The target is an HU family DNA-binding protein from Candidatus Finniella inopinata; proteins of this family are small and bind bacterial DNA. The binder is a 75-residue minibinder. All structures and binding effects on this page are computed, not measured, so experiments could tell a different story.

Target sequence: MHIPDGSQIMIRSQDHLVSHLSTQFGLSEDQAAKTIQGMLDWIMNALKEGDEVRLLGFGSFWSQPLDAKEQVDTQTGRTLMLQARNNPMFKGSKEFRQMLNEKTQEIAKPM

Starting design: SEKTEEERREEMFREFLIMALDLFLRLKELEEAKKNGDLDPKMEKEVEDLLRAFRRMYREYKEAGFFADDDDDDQ

Co-folded model of the target and the binder:
């Protein structure tokens, strides 16, 4: 995935998470990175099997079936046929959403 | 070989989860540091940068259909 201006932050987010887990749990950075990817694999595989995943304090993940439909590519104007698919979904916990809202208001004020 | 659309959407969702989890853990760490009087300005700056990137990604992913949250009131 290619994101202008934000691509450094996205790549650094993975590095920051690796560093955080390495420091918190005494793992090497390689072990922390493998742990993160293993956790993501576990979540994605559970969704492919139709399971819901709930991580207390963080949020819930599920699969939502979407029907096949035609969609116009806004960049080219061409018609695409989207296949029927299972779309991965996420909803943050109340705690997570509250922390986001509080920090967002702090950042928005002082600038 | 080219990636399928499903593989692309899975990669996008994985990137989102990495950033969301990183942000969540950093917010909890920042909250703990405030309670303990150990607040580090570098940590605050990192959280601010991460939050800004997360909000950009969240907006893009919502437009791509990962968060269909507005049409669920009929059940």
């Amino acid at each position: 995935m290619h994101i202008p201006d934000g691509s450094q932050i996205m790549i650094r987010s993975q590095d920051h998470l690796v560093s955080h887990l390495s420091t918190q749990f005494g793992l090497s950075e390689d072990q922390a990175a493998k742990t993160i990817q293993g956790m993501l694999d576990w979540i994605m595989n559970a969704l492919k099997e139709g399971d819901e995943v709930r991580l207390l304090g963080f949020g819930s993940f599920w699969s939502q079936p979407l029907d096949a439909k035609e969609q116009v590519d806004t960049q080219t104007g061409r018609t695409l046929m989207l296949q029927a698919r299972n779309n991965p979904m996420f909803k943050g916990s109340k705690e997570f959403r509250q922390m986001l809202n509080e920090k967002t208001q702090e950042i928005a004020k002082p600038m | 070989s080219e990636k399928t659309e499903e593989e692309r959407r899975e990669e996008m969702f994985r990137e989102f989860l990495i950033m969301a989890l990183d942000l969540f853990l950093r917010l909890k760490e920042l909250e703990e540091a405030k309670k303990n009087g150990d607040l580090d300005p570098k940590m605050e700056k990192e959280v601010e940068d991460l939050l800004r990137a997360f909000r950009r990604m969240y907006r893009e992913y919502k437009e791509a259909g990962f968060f269909a949250d507005d049409d669920d009131d009929d059940q």

The starting design sits on the target mainly through its long first helix. Along that helix, F13, F16, L17, A20, L21, F24 and L27 form a mostly nonpolar stripe, which lies against target residues such as L40, M44, F58, F61, F90, F96, M99 and L100. Charged side chains flank the stripe: E10 pairs with the target's K48, R14 with D41, K28 with E95 and K34 with E106. The second helix contributes less, with L51 and E48 near the target's I107 and A53 near I9. In the loop after it, F66 rests on the target's P88 and F67 on F90. This design is the first parent sequence, and each round is compared with the parent sequence of the moment.

### Round 1: F13L + I18L + D22F

This triple substitution in helix 1 ranks worse than the parent sequence, which stays in place. In the parent, F13 sits among the target's M44, F61, P88, M89 and F90. I18 touches Q14, L17 and L40 of the target, and D22 lies beside its H16 and L17. The model does not place the new side chains with confidence, so their contacts cannot be read. One plausible factor is that leucine lacks the aromatic ring F13 offers to a largely nonpolar pocket, but the three changes are not separated.

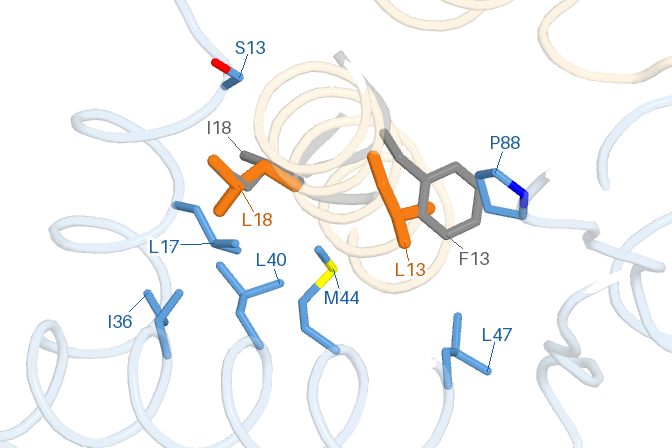
Close-up of F13L and I18L, with the old side chains in gray, the new ones in orange and target residues including L40, M44 and P88 in blue. These views use one predicted model apiece and draw its polar contacts as dashes; some don't hold up in repeat predictions, and the text doesn't count them.

### Round 2: F13I + F16L + E60F

Two helix 1 phenylalanines are replaced here, along with E60 on helix 2, and the result is a large predicted loss. The parent sequence is kept. F13 has the broad nonpolar contacts described above, F16 lies on the target's F90, and E60 has no steady contact with the target. The substituted model is too uncertain to show what replaces these contacts. Losing two aromatic rings from a surface rich in nonpolar side chains probably contributes, though E60F could also play a part.

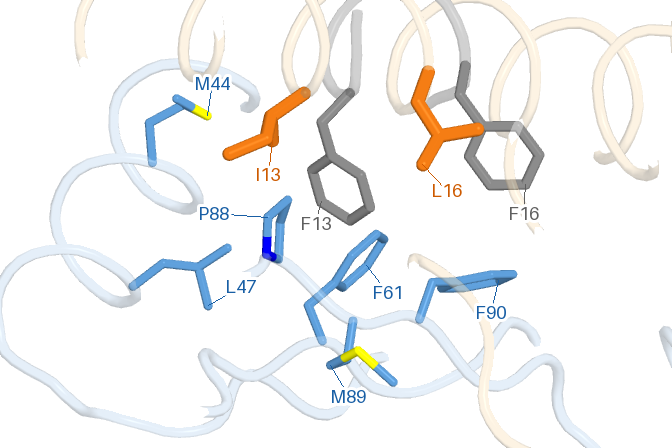
Close-up of F13I and F16L, near the target's M44, F61, P88, M89 and F90.

### Round 3: R55K

With this single substitution on helix 2, predicted affinity is essentially unchanged, and the parent sequence stays. R55 rests against the target's T104; K55 reaches the same residue through a hydrogen bond. Both side chains are long and positively charged, which likely explains why the exchange is neutral.

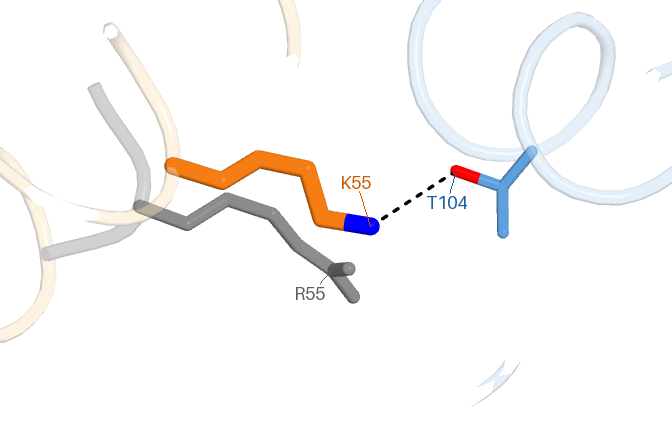
Close-up of R55K beside the target's T104.

### Round 4: D22R + F24W + L50A

Together, these substitutions are predicted to weaken binding severely, and the parent sequence is retained. D22 neighbors the target's H16 and L17. F24 is packed among G57, F58, F96 and M99, while L50 on helix 2 only grazes I9. No reliable placement emerges for any of the new side chains. D22R reverses a charge at the interface, which may be costly, but the round cannot show which substitution does the damage.

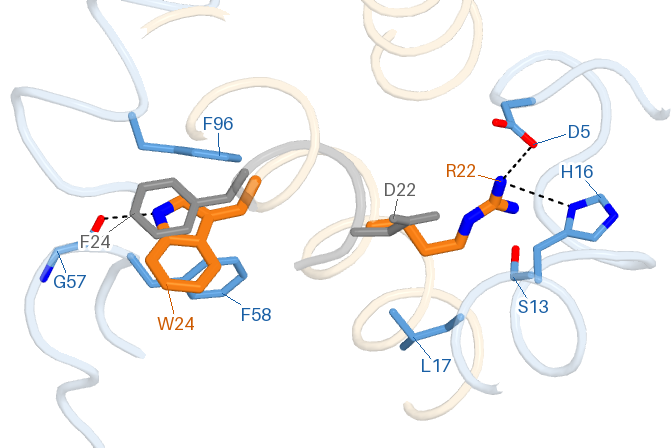
Close-up of F24W and D22R, near the target's H16, L17, G57, F58 and F96.

### Round 5: A20Q + D22Q + E48Y

This combination also ranks far worse, so the parent sequence does not change. A20 is a small residue lying on the target's F58, D22 sits by H16 and L17, and E48 on helix 2 touches I107. The new contacts are not predicted confidently. Glutamine at position 20 is both larger and more polar than alanine, a likely poor match for an aromatic neighbor; the shares of D22Q and E48Y remain unknown.

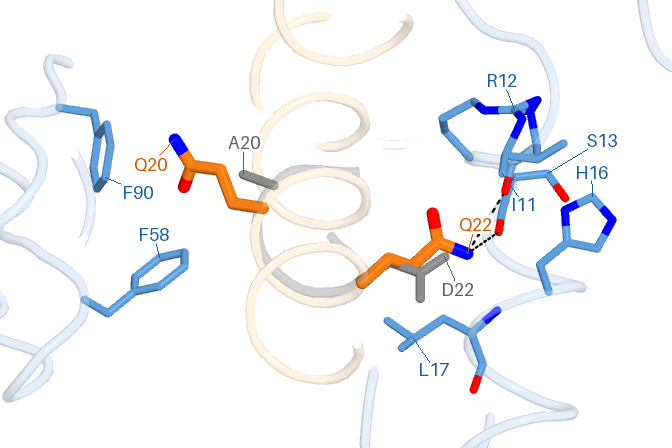
Close-up of D22Q and A20Q, near the target's S13, H16, L17 and F58.

### Round 6: E60D

Shortening this acidic side chain on helix 2 leaves the predicted binding about where it was, and the parent sequence carries on. Neither E60 nor D60 makes a steady contact with the target, and the negative charge is preserved, so a neutral result is unsurprising. Some contacts elsewhere do disappear from the model: E29 with the target's H20, and L51 with K103 and I107. Their loss has no clear effect on the ranking.

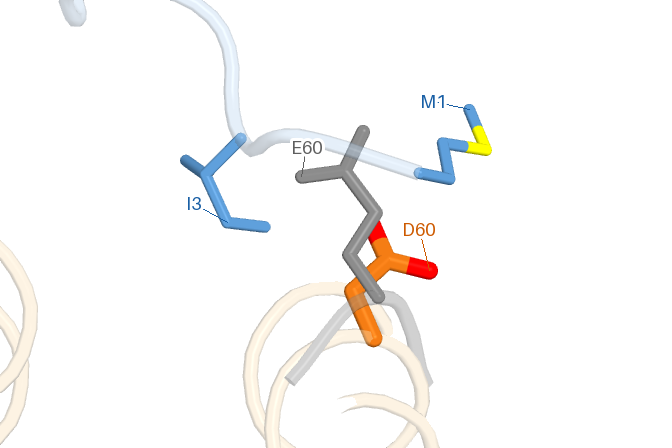
Close-up of E60D, with the target's M1 and I3 as the nearest residues drawn.

### Round 7: D49F

Placing a phenylalanine on helix 2 at this position makes no real difference to the ranking; the parent sequence remains. D49 only brushes the target's I9, and F49 gains no steady contact of its own. Its added nonpolar surface therefore seems to go unused. E29 also loses its hydrogen bond and packing with the target's H20, again without a visible penalty.

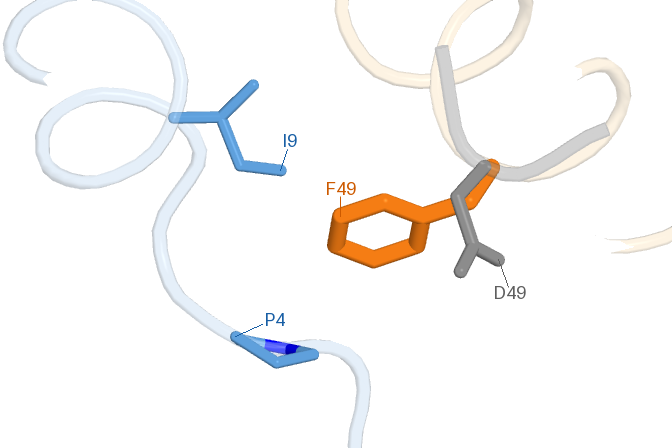
Close-up of D49F, near the target's P4 and I9.

### Round 8: E10K + E15D + F66L

This set, two substitutions in helix 1 and one in the loop, ranks worse, leaving the parent sequence as it was. E10 forms a salt bridge with the target's K48 and also touches M44. E15 has no steady partner, and F66 rests on P88. The altered contacts cannot be read with confidence. E10K would replace an attraction to K48 with two like charges, which is a reasonable explanation for at least part of the loss.

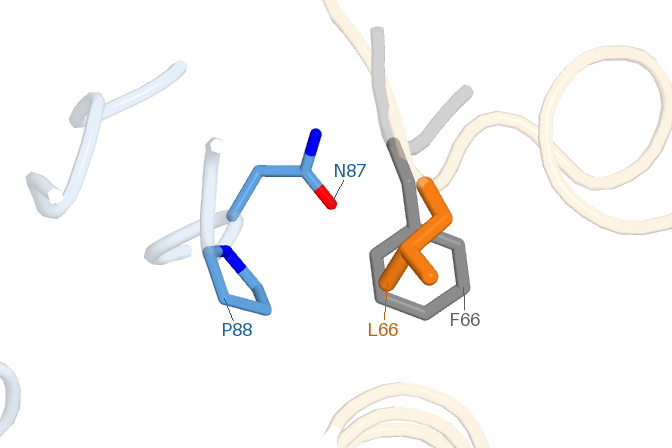
Close-up of F66L, near the target's N87 and P88.

### Round 9: D22L + E63A + F67A

For this group, predicted affinity decreases, and the parent sequence holds its place. D22 lies beside the target's H16 and L17, E63 on helix 2 has no steady target contact, and F67 in the loop packs against F90. The new arrangement is not confidently modelled. F67A removes an aromatic side chain from an aromatic neighbor, and D22L removes a charge; either could matter, and the round does not distinguish them.

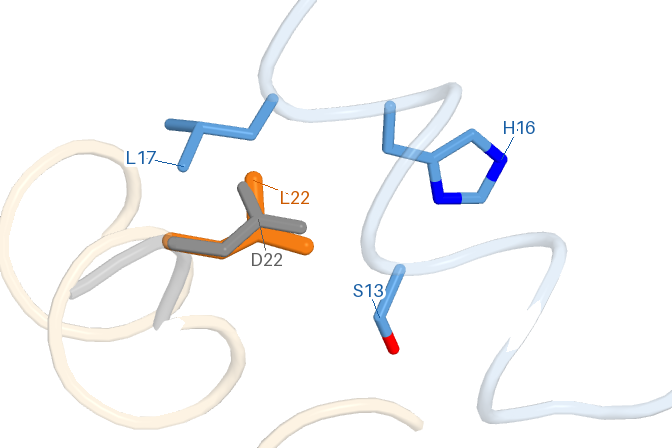
Close-up of D22L, near the target's S13, H16 and L17.

### Round 10: E15Q + E31R + V47T

These three substitutions are together predicted to strengthen binding, and the combination becomes the new parent sequence. Q15, on helix 1, now touches the target's I3 and M10, where E15 had no steady contact. R31, farther along the same helix, forms a salt bridge with E95, whereas E31 merely skimmed M99. On helix 2, V47 had a slight contact with K103 that T47 does not keep.

Elsewhere, F13 gains the target's L47, D22 a hydrogen bond to S13, and L25 a contact with H16. A20 loses F58 and E29 loses H20. The opposite charges of R31 and E95 offer a plausible reason for the gain, but no variant isolates E31R from its companions.

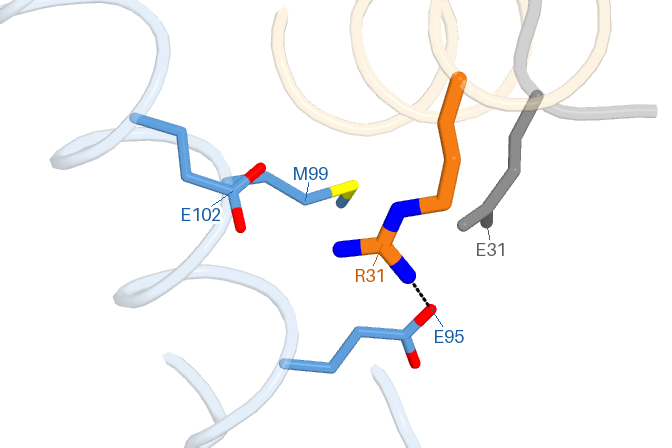
Close-up of E31R, near the target's E95, M99 and E102.

### Round 11: L17M

Predicted affinity increases with this lone helix 1 substitution, which is carried into the parent sequence. L17 packs on the target's L40, I43 and F61. M17 keeps all three and adds M44, while the binder's M12 loses a contact with the target's M1. Methionine is longer than leucine and still nonpolar, so the extra reach within a greasy pocket probably helps. Since nothing else was changed, the predicted gain belongs to L17M.

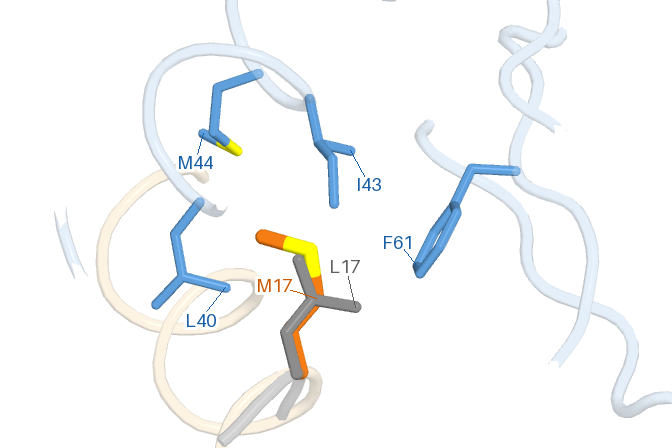
Close-up of L17M, near the target's L40, I43, M44 and F61.

### Round 12: E63K

Reversing the charge at this helix 2 position has no meaningful predicted effect, and the parent sequence is unchanged. Neither E63 nor K63 has a steady contact with the target. The side chain is probably too remote for its charge to count for much.

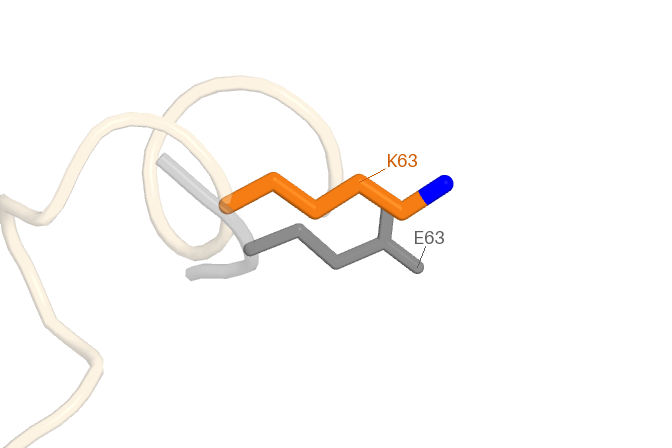
Close-up of E63K, where no target residue is close enough to be drawn.

### Round 13: F24W + E48D + F66L

As a group, these substitutions rank better than the parent sequence and replace it. W24 still packs on the target's G57, F58 and F96, giving up M99 but adding a hydrogen bond to the backbone of G57. On helix 2, D48 preserves the salt bridge with K103 and the contact with I107. L66, in the loop, has only light contacts with N87, P88 and M89, in place of the packing of F66 on P88. L51 also gains T104.

Tryptophan can combine aromatic packing with a hydrogen bond, which may favor it here. F24W also appeared in the poorly ranked round 4, so its effect may depend on its companions, and the credit in this round stays shared.

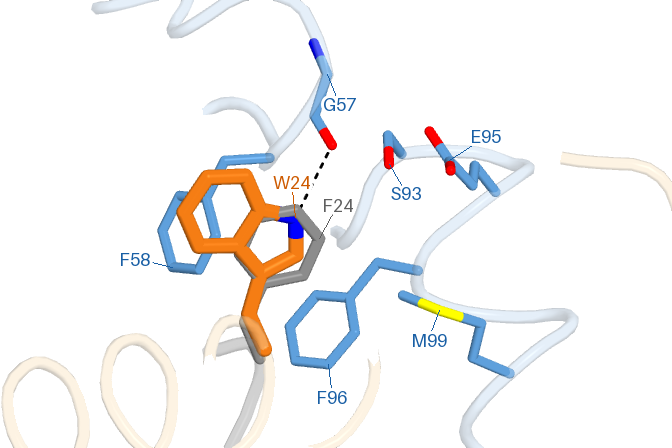
Close-up of F24W, near the target's G57, F58, F96 and M99.

### Round 14: D22L + W24Y + A68P

A predicted loss follows from this trio, so the parent sequence is kept. D22 hydrogen-bonds to the target's S13 and H16; L22 still packs beside them and L17 but cannot form those bonds. Y24 retains the hydrogen bond to the backbone of G57 and the contacts with G57, F58 and F96, and it adds M99. In the loop, P68 packs on M89, which A68 only grazed.

There are gains elsewhere too, M19 with S13 and L30 with K103, against losses of F13 with L47 and of both L25 and R26 with H16. The missing polar bonds at position 22 are the likeliest explanation, though W24Y and A68P are not cleared.

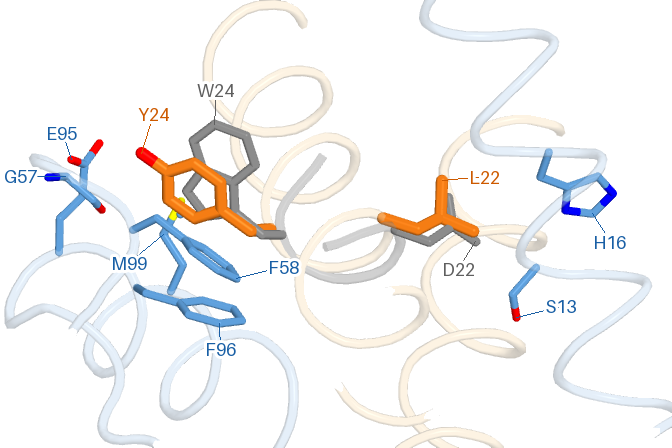
Close-up of W24Y and D22L, near the target's S13, H16, G57, F58 and F96.

### Round 15: L27A + R52L + E60A

This combination is predicted to weaken binding, and the parent sequence stands. L27, on helix 1, packs on the target's F96, M99, L100 and K103; A27 retains only M99. On helix 2, R52 touches I107, but L52 has no steady contact, and position 60 has none before or after. L51 also loses I107, while E46 gains R12. The much smaller nonpolar surface of alanine at position 27 probably accounts for some of the loss, with R52L a possible contributor.

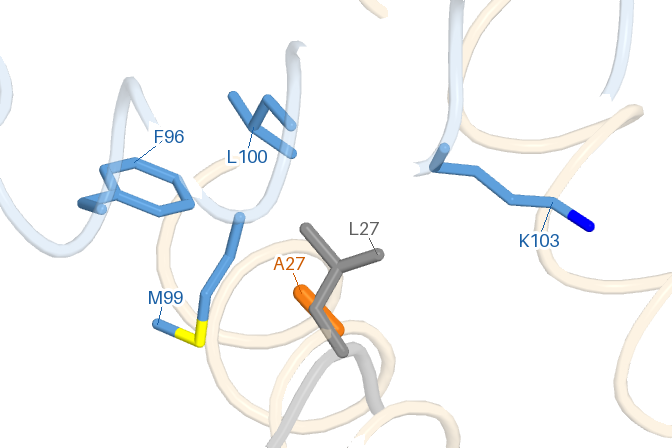
Close-up of L27A, near the target's F96, M99, L100 and K103.

### Round 16: L27P + R31F + F67Y

These substitutions carry a large predicted loss, and the parent sequence is not replaced. L27 has the nonpolar contacts just described, R31 forms its salt bridge with the target's E95, and F67 now packs on M89. The model gives no trustworthy view of the new contacts. Proline generally fits poorly inside a helix, so L27P may disturb helix 1 itself; R31F also removes the charge that pairs with E95.

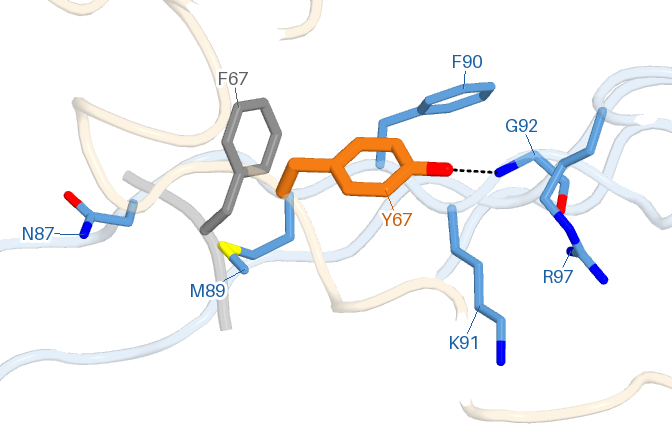
Close-up of F67Y, near the target's M89, F90 and R97.

### The best design and what the target wants

The best design overall is the parent sequence from round 13. It carries E15Q + L17M + F24W + E31R + V47T + E48D + F66L relative to the start, and it ranks far better than the starting design.

Final sequence: SEKTEEERREEMFRQFMIMALDLWLRLKELREAKKNGDLDPKMEKETDDLLRAFRRMYREYKEAGLFADDDDDDQ

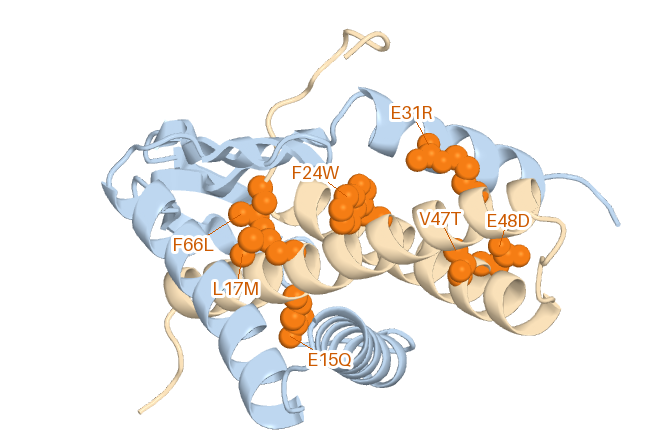
The whole final complex, with the target in pale blue, the binder in pale orange and the side chains that differ from the start shown as orange spheres.

The predictions favor a first helix that presents a continuous nonpolar face. Positions 13 and 16 suit phenylalanine, and position 17 suits methionine, the one gain tied to a single substitution. Position 27 appears to need a sizable nonpolar side chain: both alanine and proline occur there only in losing combinations. Position 24 calls for an aromatic residue, with tryptophan present in the best design, although its benefit is not isolated. A small residue at position 20 looks prudent beside the target's F58.

Charge matters at the edges. E10 suits the target's K48, an acidic residue at position 48 suits K103, and R31 suits E95. Keeping D22 is advisable: phenylalanine, arginine, glutamine and leucine all appear there in losing rounds, always with other changes. In the loop, F67 is worth keeping, while position 66 is less clear, since F66L occurs in both a losing and a winning combination.

Positions 49, 55, 60 and 63 tolerate the single substitutions tried, so they offer little leverage. The main things to avoid are like charges facing each other, shrinking the nonpolar stripe, and proline within the first helix.